# Fitting a nanobody to the helices of a DUF465 protein

An aspartate next to a leucine marked the site, offering a charge and a greasy surface side by side on one helix. It belonged to the target, a DUF465 domain-containing protein from Polyangiaceae, and the binder was a nanobody.

Target sequence: MTKQVQLSQGAESGADRLSEVEALHRSLDARIQELARRVYLTPAEQIEVADLKKQKLKLKDEIHALRMGSS

Starting nanobody: EVQLVESGGGLVQPGGSLRLSCAASDYLSSNDSFGWYRQAPGKGREFVAAIFRYGISSYADSVKGRFTISRDNSKNTVYLQMNSLRAEDTAVYYCAAERSIFLRPKYWGQGTQVTVSS

Backbone model:
Amino acid sequence: MTKQVQLSQGAESGADRLSEVEALHRSLDARIQELARRVYLTPAEQIEVADLKKQKLKLKDEIHALRMGSS
Amino acid sequence: EVQLVESGGGLVQPGGSLRLSCAASDYLSSNDSFGWYRQAPGKGREFVAAIFRYGISSYADSVKGRFTISRDNSKNTVYLQMNSLRAEDTAVYYCAAERSIFLRPKYWGQGTQVTVSS
């Protein structure tokens, strides 16, 4: 019986979505750089860095796709 | 399947503060991503803030330094603390969610109106 409410899908700006993904990419990059400055990483932090690098790469691919789609 | 219900909107003077809440119907995982978007009259939906795995937050440039996204998994709730509100922040604010750490919203709330006016 659960229902998701979707509001009207107004026009989305390609530039706004690109800005969103770029902001996410910058945030992941900042965290990766913070961890890279440490002398030691815990096993959990090593897993975090590896995971963030994978997600950063996915975001970079999306940025590339959005830029190719915009004029 | 996630259902999202926003609350906390209202009328506030410029310079004021509001805290929006987004209650999720399903269990919140540290792997889930959540975001806030807004839509002003006659404009498209605009990214505001996102929070995802490891507590990493991201913000649109227009709100950075004024808004803070946070989550409380014990309450299944995501928050948006909005400070130093301006007239241009007037919009319907939507909570959104995705079942991954890469924010790509698939679930949306109904929205809550925020009006910043003298």

All structures and outcomes here were predictions, and none was checked by experiment. Numbering runs sequentially along each chain and follows no antibody scheme.

At the start, that aspartate, target D51, met R53 and Y54 of the binder's CDR2 loop, which also covered target L24, S27 and L28. CDR3 reached target Q55, L59 and E62, while the framework met D16, E20 and R26. Each step made substitutions in the incumbent, the best nanobody so far.

## Step 1: L103->W, R104->H

In CDR3, L103 grazed target E20 and L24, while R104 formed a salt bridge with target E62 close to the like-charged R17. Predicted affinity decreased. The variant could not be placed reliably, so the loss of arginine's charge was only a possible cause.

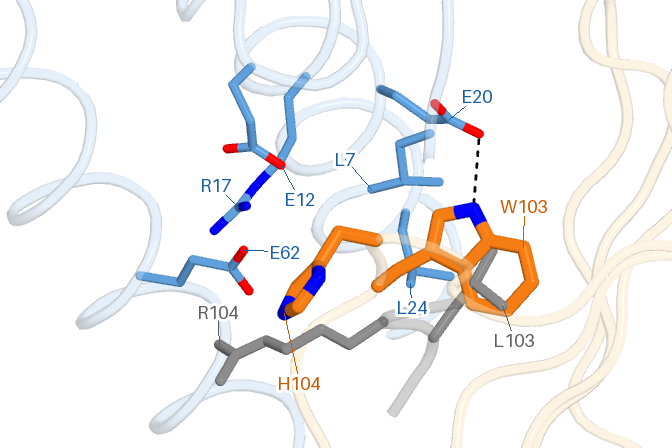
L103->W and R104->H near target R17, E20, L24 and E62, with old side chains gray, new ones orange and target residues blue. The close-ups each come from a single predicted structure, whose polar contacts are dashed; a bond that most other predictions lack is treated as absent in the text.

## Step 2: R53->Y, I101->T

Binder R53 paired with target D51, and I101 in CDR3 rested on target Q55. The variant underperformed badly in silico and had no dependable pose. Removing a salt bridge and a hydrophobic contact together may have been too costly.

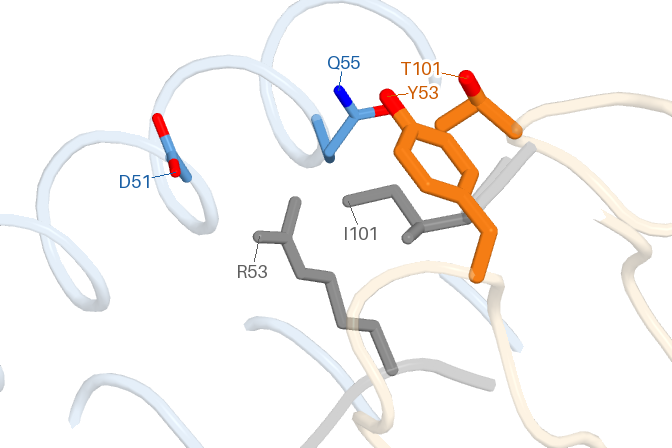
R53->Y and I101->T with target D51 and Q55.

## Step 3: F102->H, L103->K

In CDR3, F102 lay against target L59, and L103 only brushed E20 and L24. The modelled interface improved, making this the incumbent. In a shifted pose, H102 hydrogen-bonded to target Q55 and packed against Q55, K58 and L59, while K103 skimmed R17. Binder I101 moved from Q55 to L59 and gained a backbone hydrogen bond to R17, and R104 traded its salt bridge for packing on R17. Histidine's ability to both pack and hydrogen-bond plausibly helped, though neither substitution was isolated.

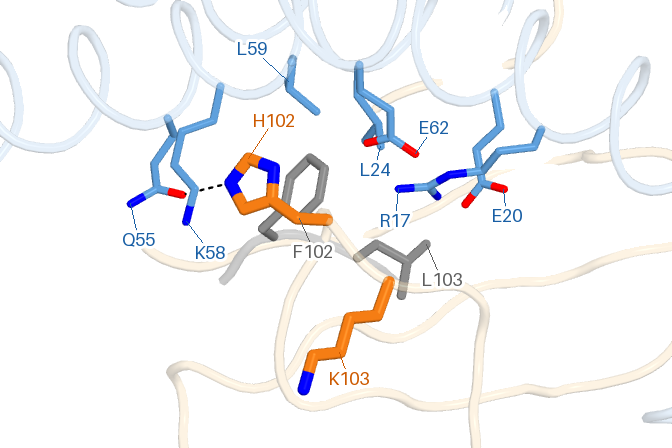
F102->H and L103->K with target R17, Q55, K58 and L59.

## Step 4: F52->W, R53->L, Y54->L, S58->A

Within CDR2, F52 touched target L28, R53 paired with D51, and S58 met L24 and hydrogen-bonded to S27. Binder Y54 lay across target E48, D51 and L52, hydrogen-bonding to D51. Predicted affinity decreased sharply. W52 reached target L24, L28 and Q55, and A58 met A23 and L24, but both new leucines largely disengaged and binder I56 left L52. Losing both polar links to D51 probably outweighed the added packing.

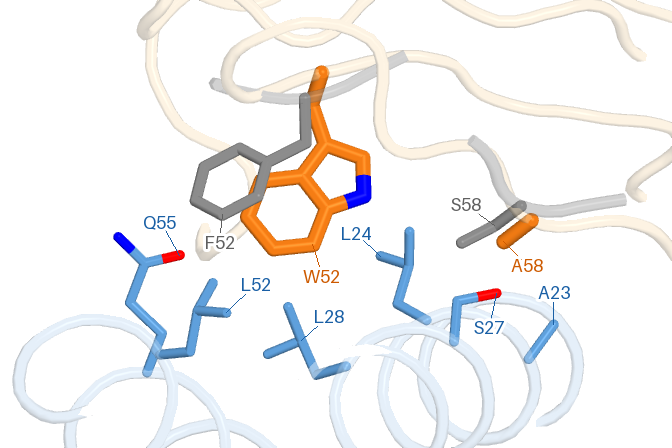
F52->W and S58->A with target A23, L24, S27, L28 and Q55.

## Step 5: Y54->N, Y59->H

Binder Y54 covered target E48, D51 and L52, whereas Y59, also in CDR2, scarcely reached A23. This pair was far inferior by the score, and its placement was uncertain. Asparagine can hydrogen-bond, but presumably lacked tyrosine's reach and broad face.

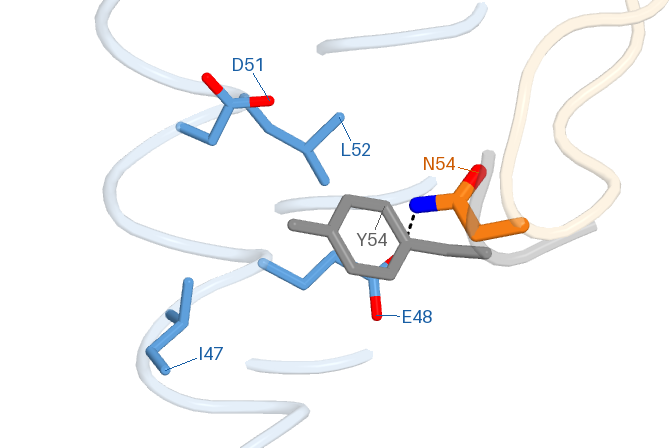
Y54->N with target I47, E48, D51 and L52.

## Step 6: Y54->K, I56->Y

Binder Y54 held target D51, and nearby I56 sat against target S27, R31 and L52. The modelled interface deteriorated severely, leaving no trustworthy pose. Lysine's charge might have suited the acidic patch, but the tyrosine ring was gone and position 56 may have become crowded.

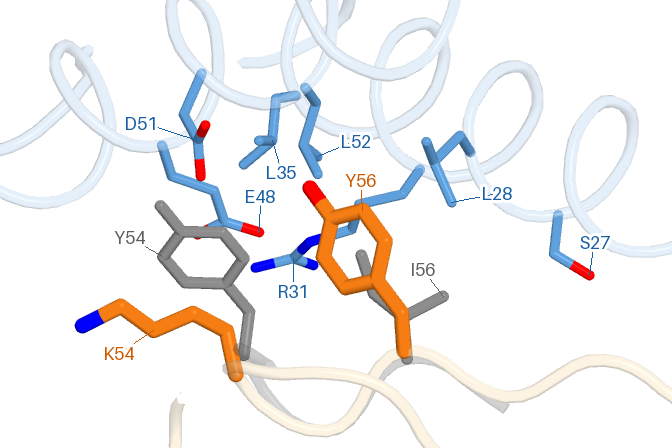
Y54->K and I56->Y laid onto the earlier design's pose, with target S27, R31, E48, D51 and L52.

## Step 7: S58->A

Binder S58 touched target L24 and hydrogen-bonded to S27. Predicted affinity increased, and the substitution was kept. A58 nestled against target A23 and L24 without that hydrogen bond. This spot apparently preferred a small nonpolar group, perhaps because the hydroxyl's bond did not repay the cost of shedding water.

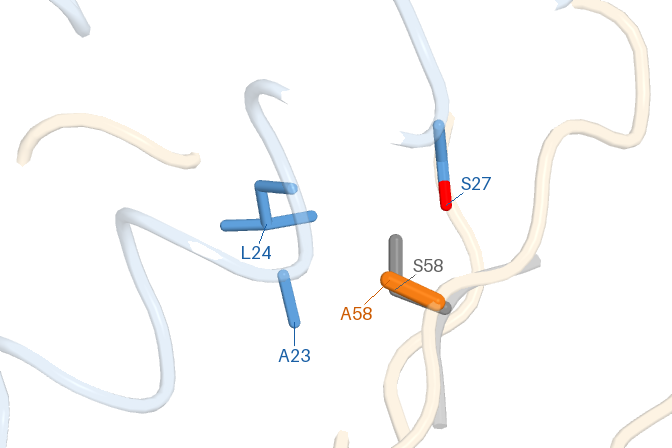
S58->A with target A23, L24 and S27.

## Step 8: I101->L, R104->K

Binder I101 packed against target L59 with its backbone bonded to R17, on which binder R104 also leaned. The variant underperformed in silico. L101 made no lasting contact, K104 hardly reached R17, and binder H102 lost target Q55. Even conservative substitutions seemed able to unseat this loop.

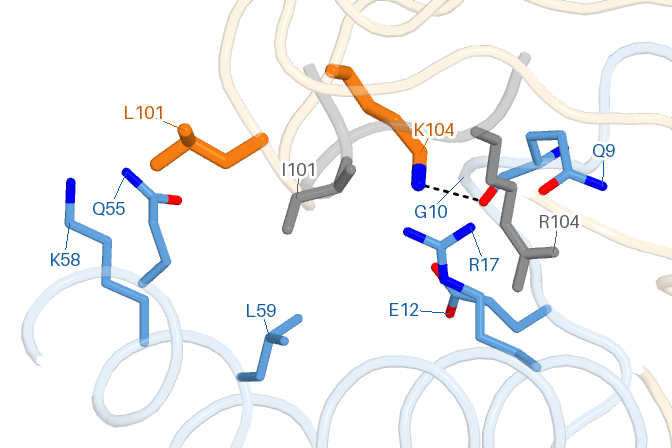
I101->L and R104->K with target R17, Q55, K58 and L59.

## Step 9: A50->F, Y54->M, I101->L, R104->P

In CDR2, A50 grazed target L24 and Y54 covered the D51 patch; in CDR3, I101 and R104 both engaged target R17. Predicted affinity fell steeply. No reliable pose emerged to explain it, although methionine lacks tyrosine's hydroxyl and proline could have distorted CDR3.

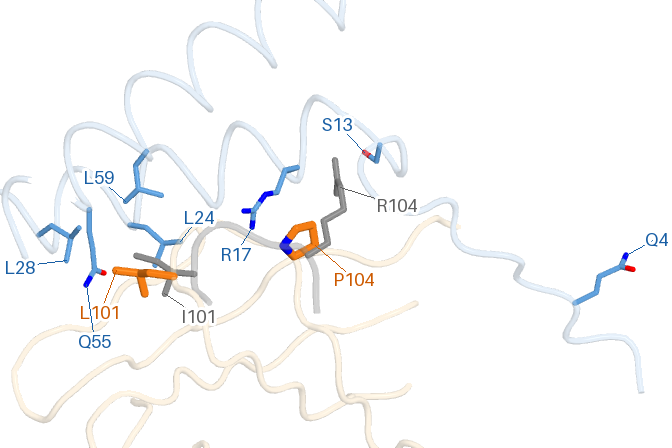
I101->L and R104->P with target S13, R17, Q55 and L59.

## Step 10: I56->V, R104->E

Binder I56 fitted among target S27, L28, R31 and L52, and R104 lay on R17. The result was much inferior by the score. The pose shifted, with V56 keeping the same partners and E104 holding none. Opposite charge alone thus produced no salt bridge to R17. The contacts pointed toward position 104, but the smaller valine may also have contributed.

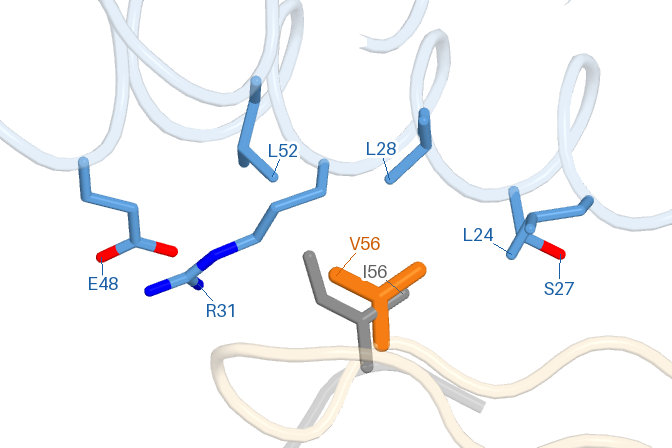
I56->V with target S27, L28, R31 and L52.

## Step 11: S57->T, H102->F

The backbone of S57 in CDR2 bonded to target S27, while H102 hydrogen-bonded to target Q55. The modelled interface deteriorated. T57 preserved its backbone bond, and F102 still packed against Q55, K58 and L59, even adding a backbone bond to R17. The missing hydrogen bond to Q55 was the likelier cause.

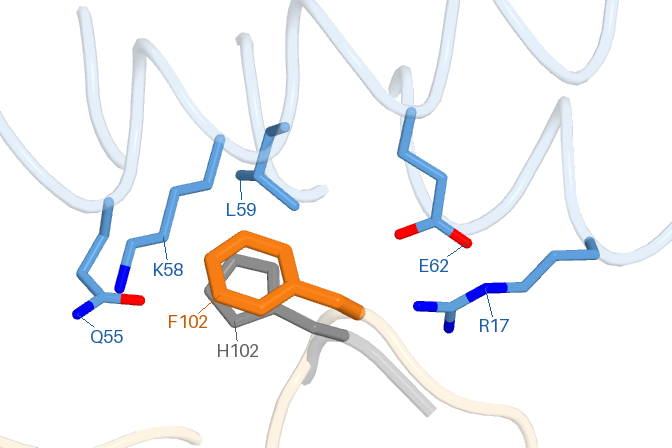
H102->F with target R17, Q55, K58 and L59.

## Step 12: Y54->S, I56->Y, K103->Y, R104->I

Binder Y54 and I56 shared target L52, while K103 brushed target R17 and R104 rested on it. A large decrease in predicted affinity followed. With both loops altered and no credible pose, the cause could not be assigned, though the CDR2 substitutions echoed step 6.

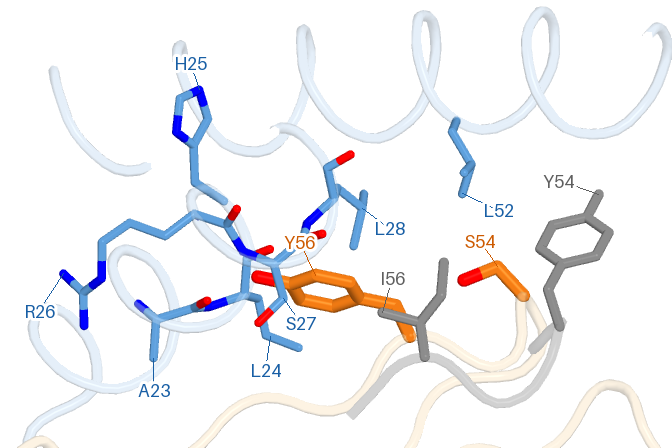
Y54->S and I56->Y laid onto the earlier design's pose, with target L24, S27, L28 and L52.

## Step 13: D32->N, F52->I

D32 in CDR1 had no stable contact, and binder F52 touched target L28. The variant outperformed the incumbent in silico and replaced it. I52 packed against target L24, while N32 stayed off the interface. A branched aliphatic side chain may have fitted the leucine surface better, but removing the charge at 32 could also have mattered.

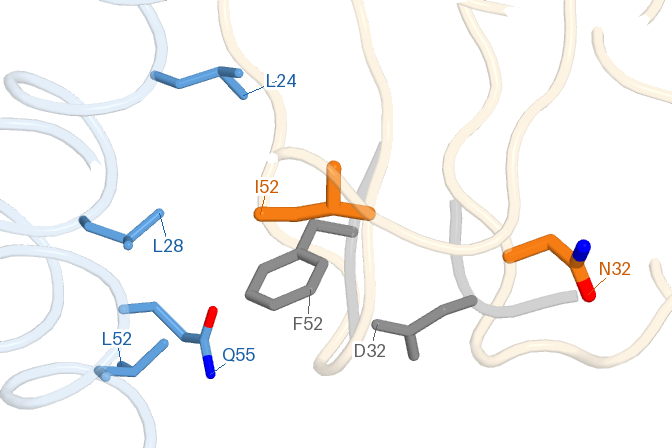
F52->I and D32->N with target L24, L28, L52 and Q55.

## Step 14: Y54->H, I101->P

Binder Y54 hydrogen-bonded to target D51, and I101 joined target R17 and L59. The modelled interface deteriorated greatly, and the pose was unresolved. Histidine may have been too short, while proline, which restricts the backbone and lacks an amide hydrogen, may have disturbed the bond to R17.

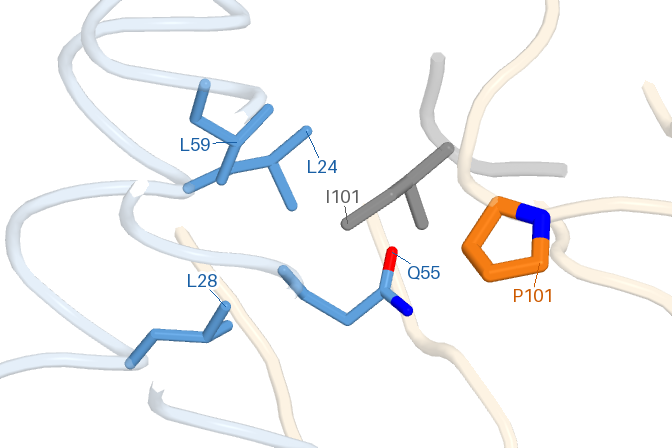
I101->P laid onto the earlier design's pose, with target L24, L28, Q55 and L59.

## Step 15: Y54->W, Y59->V, I101->L, R104->H

Binder Y54 occupied the D51 patch, Y59 skimmed target A23 and R26, and I101 and R104 met target R17. The variant underperformed by a wide margin in silico. W54 kept tyrosine's contacts and added target I47, V59 grazed A23, L101 met Q55 and L59, and H104 hydrogen-bonded to R17. However, the pose shifted and binder H102 lost Q55 and K58, which may have cost more than the new contacts returned.

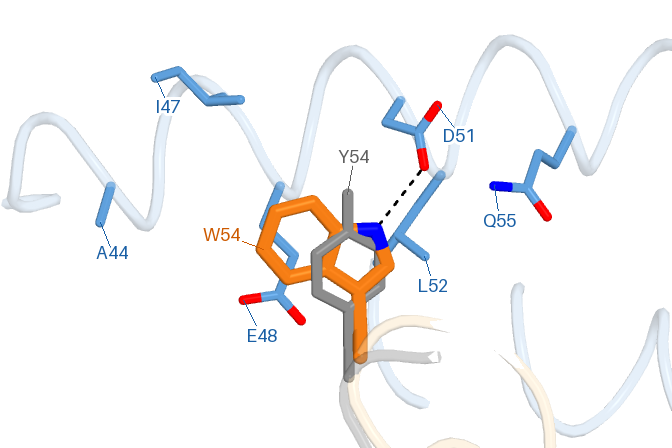
Y54->W with target I47, E48, D51 and L52.

## Step 16: R53->L, S57->T, E98->S, S100->N

Binder R53 formed the salt bridge with target D51 and S57 bonded to S27 through its backbone; E98 and S100 in CDR3 had no steady partners. The combination was superior by the score, and all four were carried forward. L53 only grazed D51, T57 kept the backbone bond, and S98 and N100 remained unengaged. The contacts did not explain the gain, but the salt bridge was evidently dispensable here.

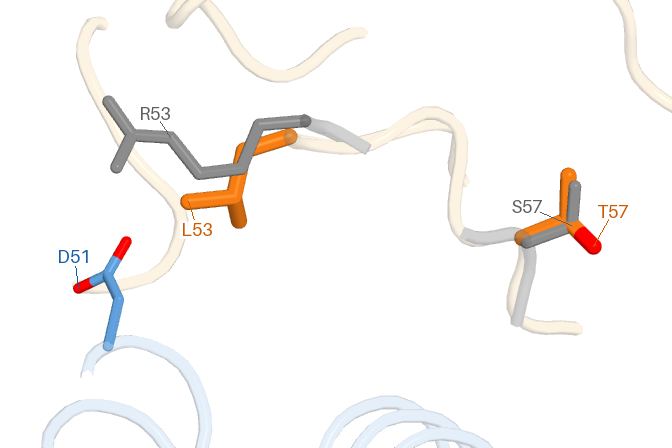
S57->T and R53->L with target D51.

## Step 17: S98->A, N100->S

Neither of these CDR3 residues touched the target consistently. Predicted affinity was essentially unchanged, so the incumbent stayed. A98 and S100 were equally detached, suggesting some freedom at both positions.

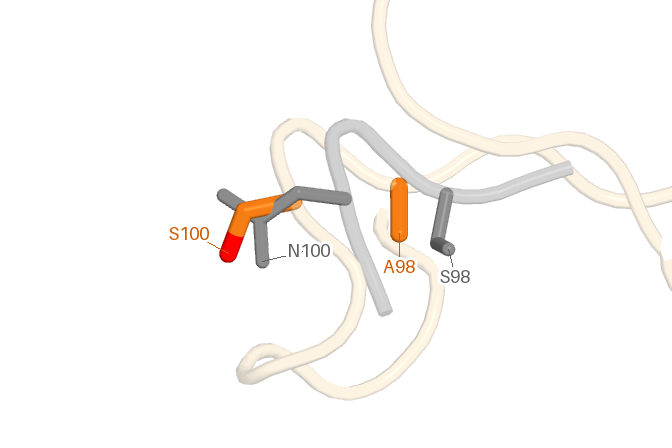
S98->A and N100->S, with no target residue close enough to draw.

## Step 18: N100->S, H102->F

Binder N100 had no regular partner, while H102 hydrogen-bonded to target Q55 and packed against Q55, K58 and L59. The variant was inferior by the score. S100 stayed unengaged, and F102 retained the packing without the hydrogen bond. As in step 11, this pointed to the value of histidine's polar ring.

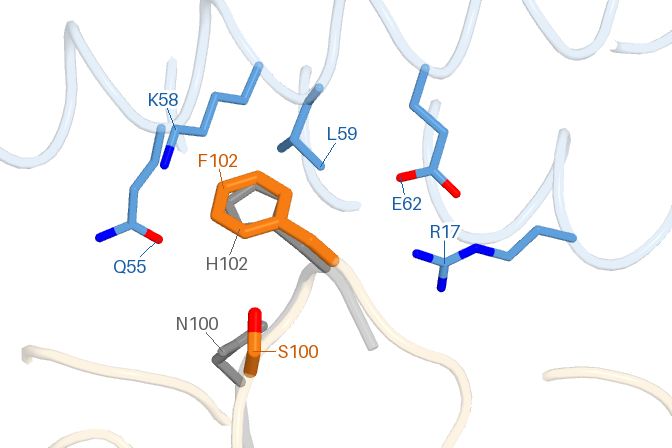
H102->F and N100->S with target R17, Q55, K58 and L59.

## What the target favored

The best design came from step 16 and far outperformed the start in silico, with a confidently modelled interface. It carried D32->N, F52->I, R53->L, S57->T, S58->A, E98->S, S100->N, F102->H and L103->K.

Final nanobody: EVQLVESGGGLVQPGGSLRLSCAASDYLSSNNSFGWYRQAPGKGREFVAAIILYGITAYADSVKGRFTISRDNSKNTVYLQMNSLRAEDTAVYYCAASRNIHKRPKYWGQGTQVTVSS

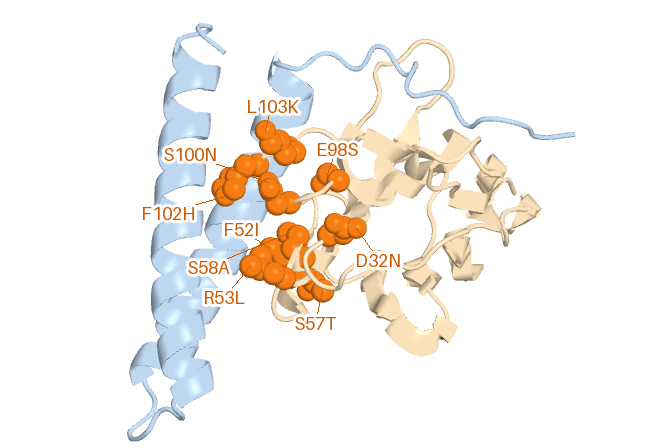
The whole final complex, with the target pale blue, the binder pale orange and side chains that differ from the start as orange spheres.

In CDR2, the predictions favored compact nonpolar side chains: I52 on target L24, A58 on A23 and L24, and I56 among S27, L28, R31 and L52. Beside them, Y54 supplied a broad ring and a hydrogen bond to target D51, while position 57 bonded to S27 through its backbone.

In CDR3, they favored isoleucine at 101, spanning target R17 and L59, and histidine at 102, bonding to Q55. Arginine remained at 104, where it finally hydrogen-bonded to target S13. Framework Y37, F47 and D61 held target E20, D16 and R26 and were never varied.

The predictions disfavored every variant that replaced binder Y54, I56, I101 or R104, although none of these was changed alone. They also argued against a purely nonpolar ring at 102, and against adding contacts elsewhere at the price of pulling H102 away from target Q55.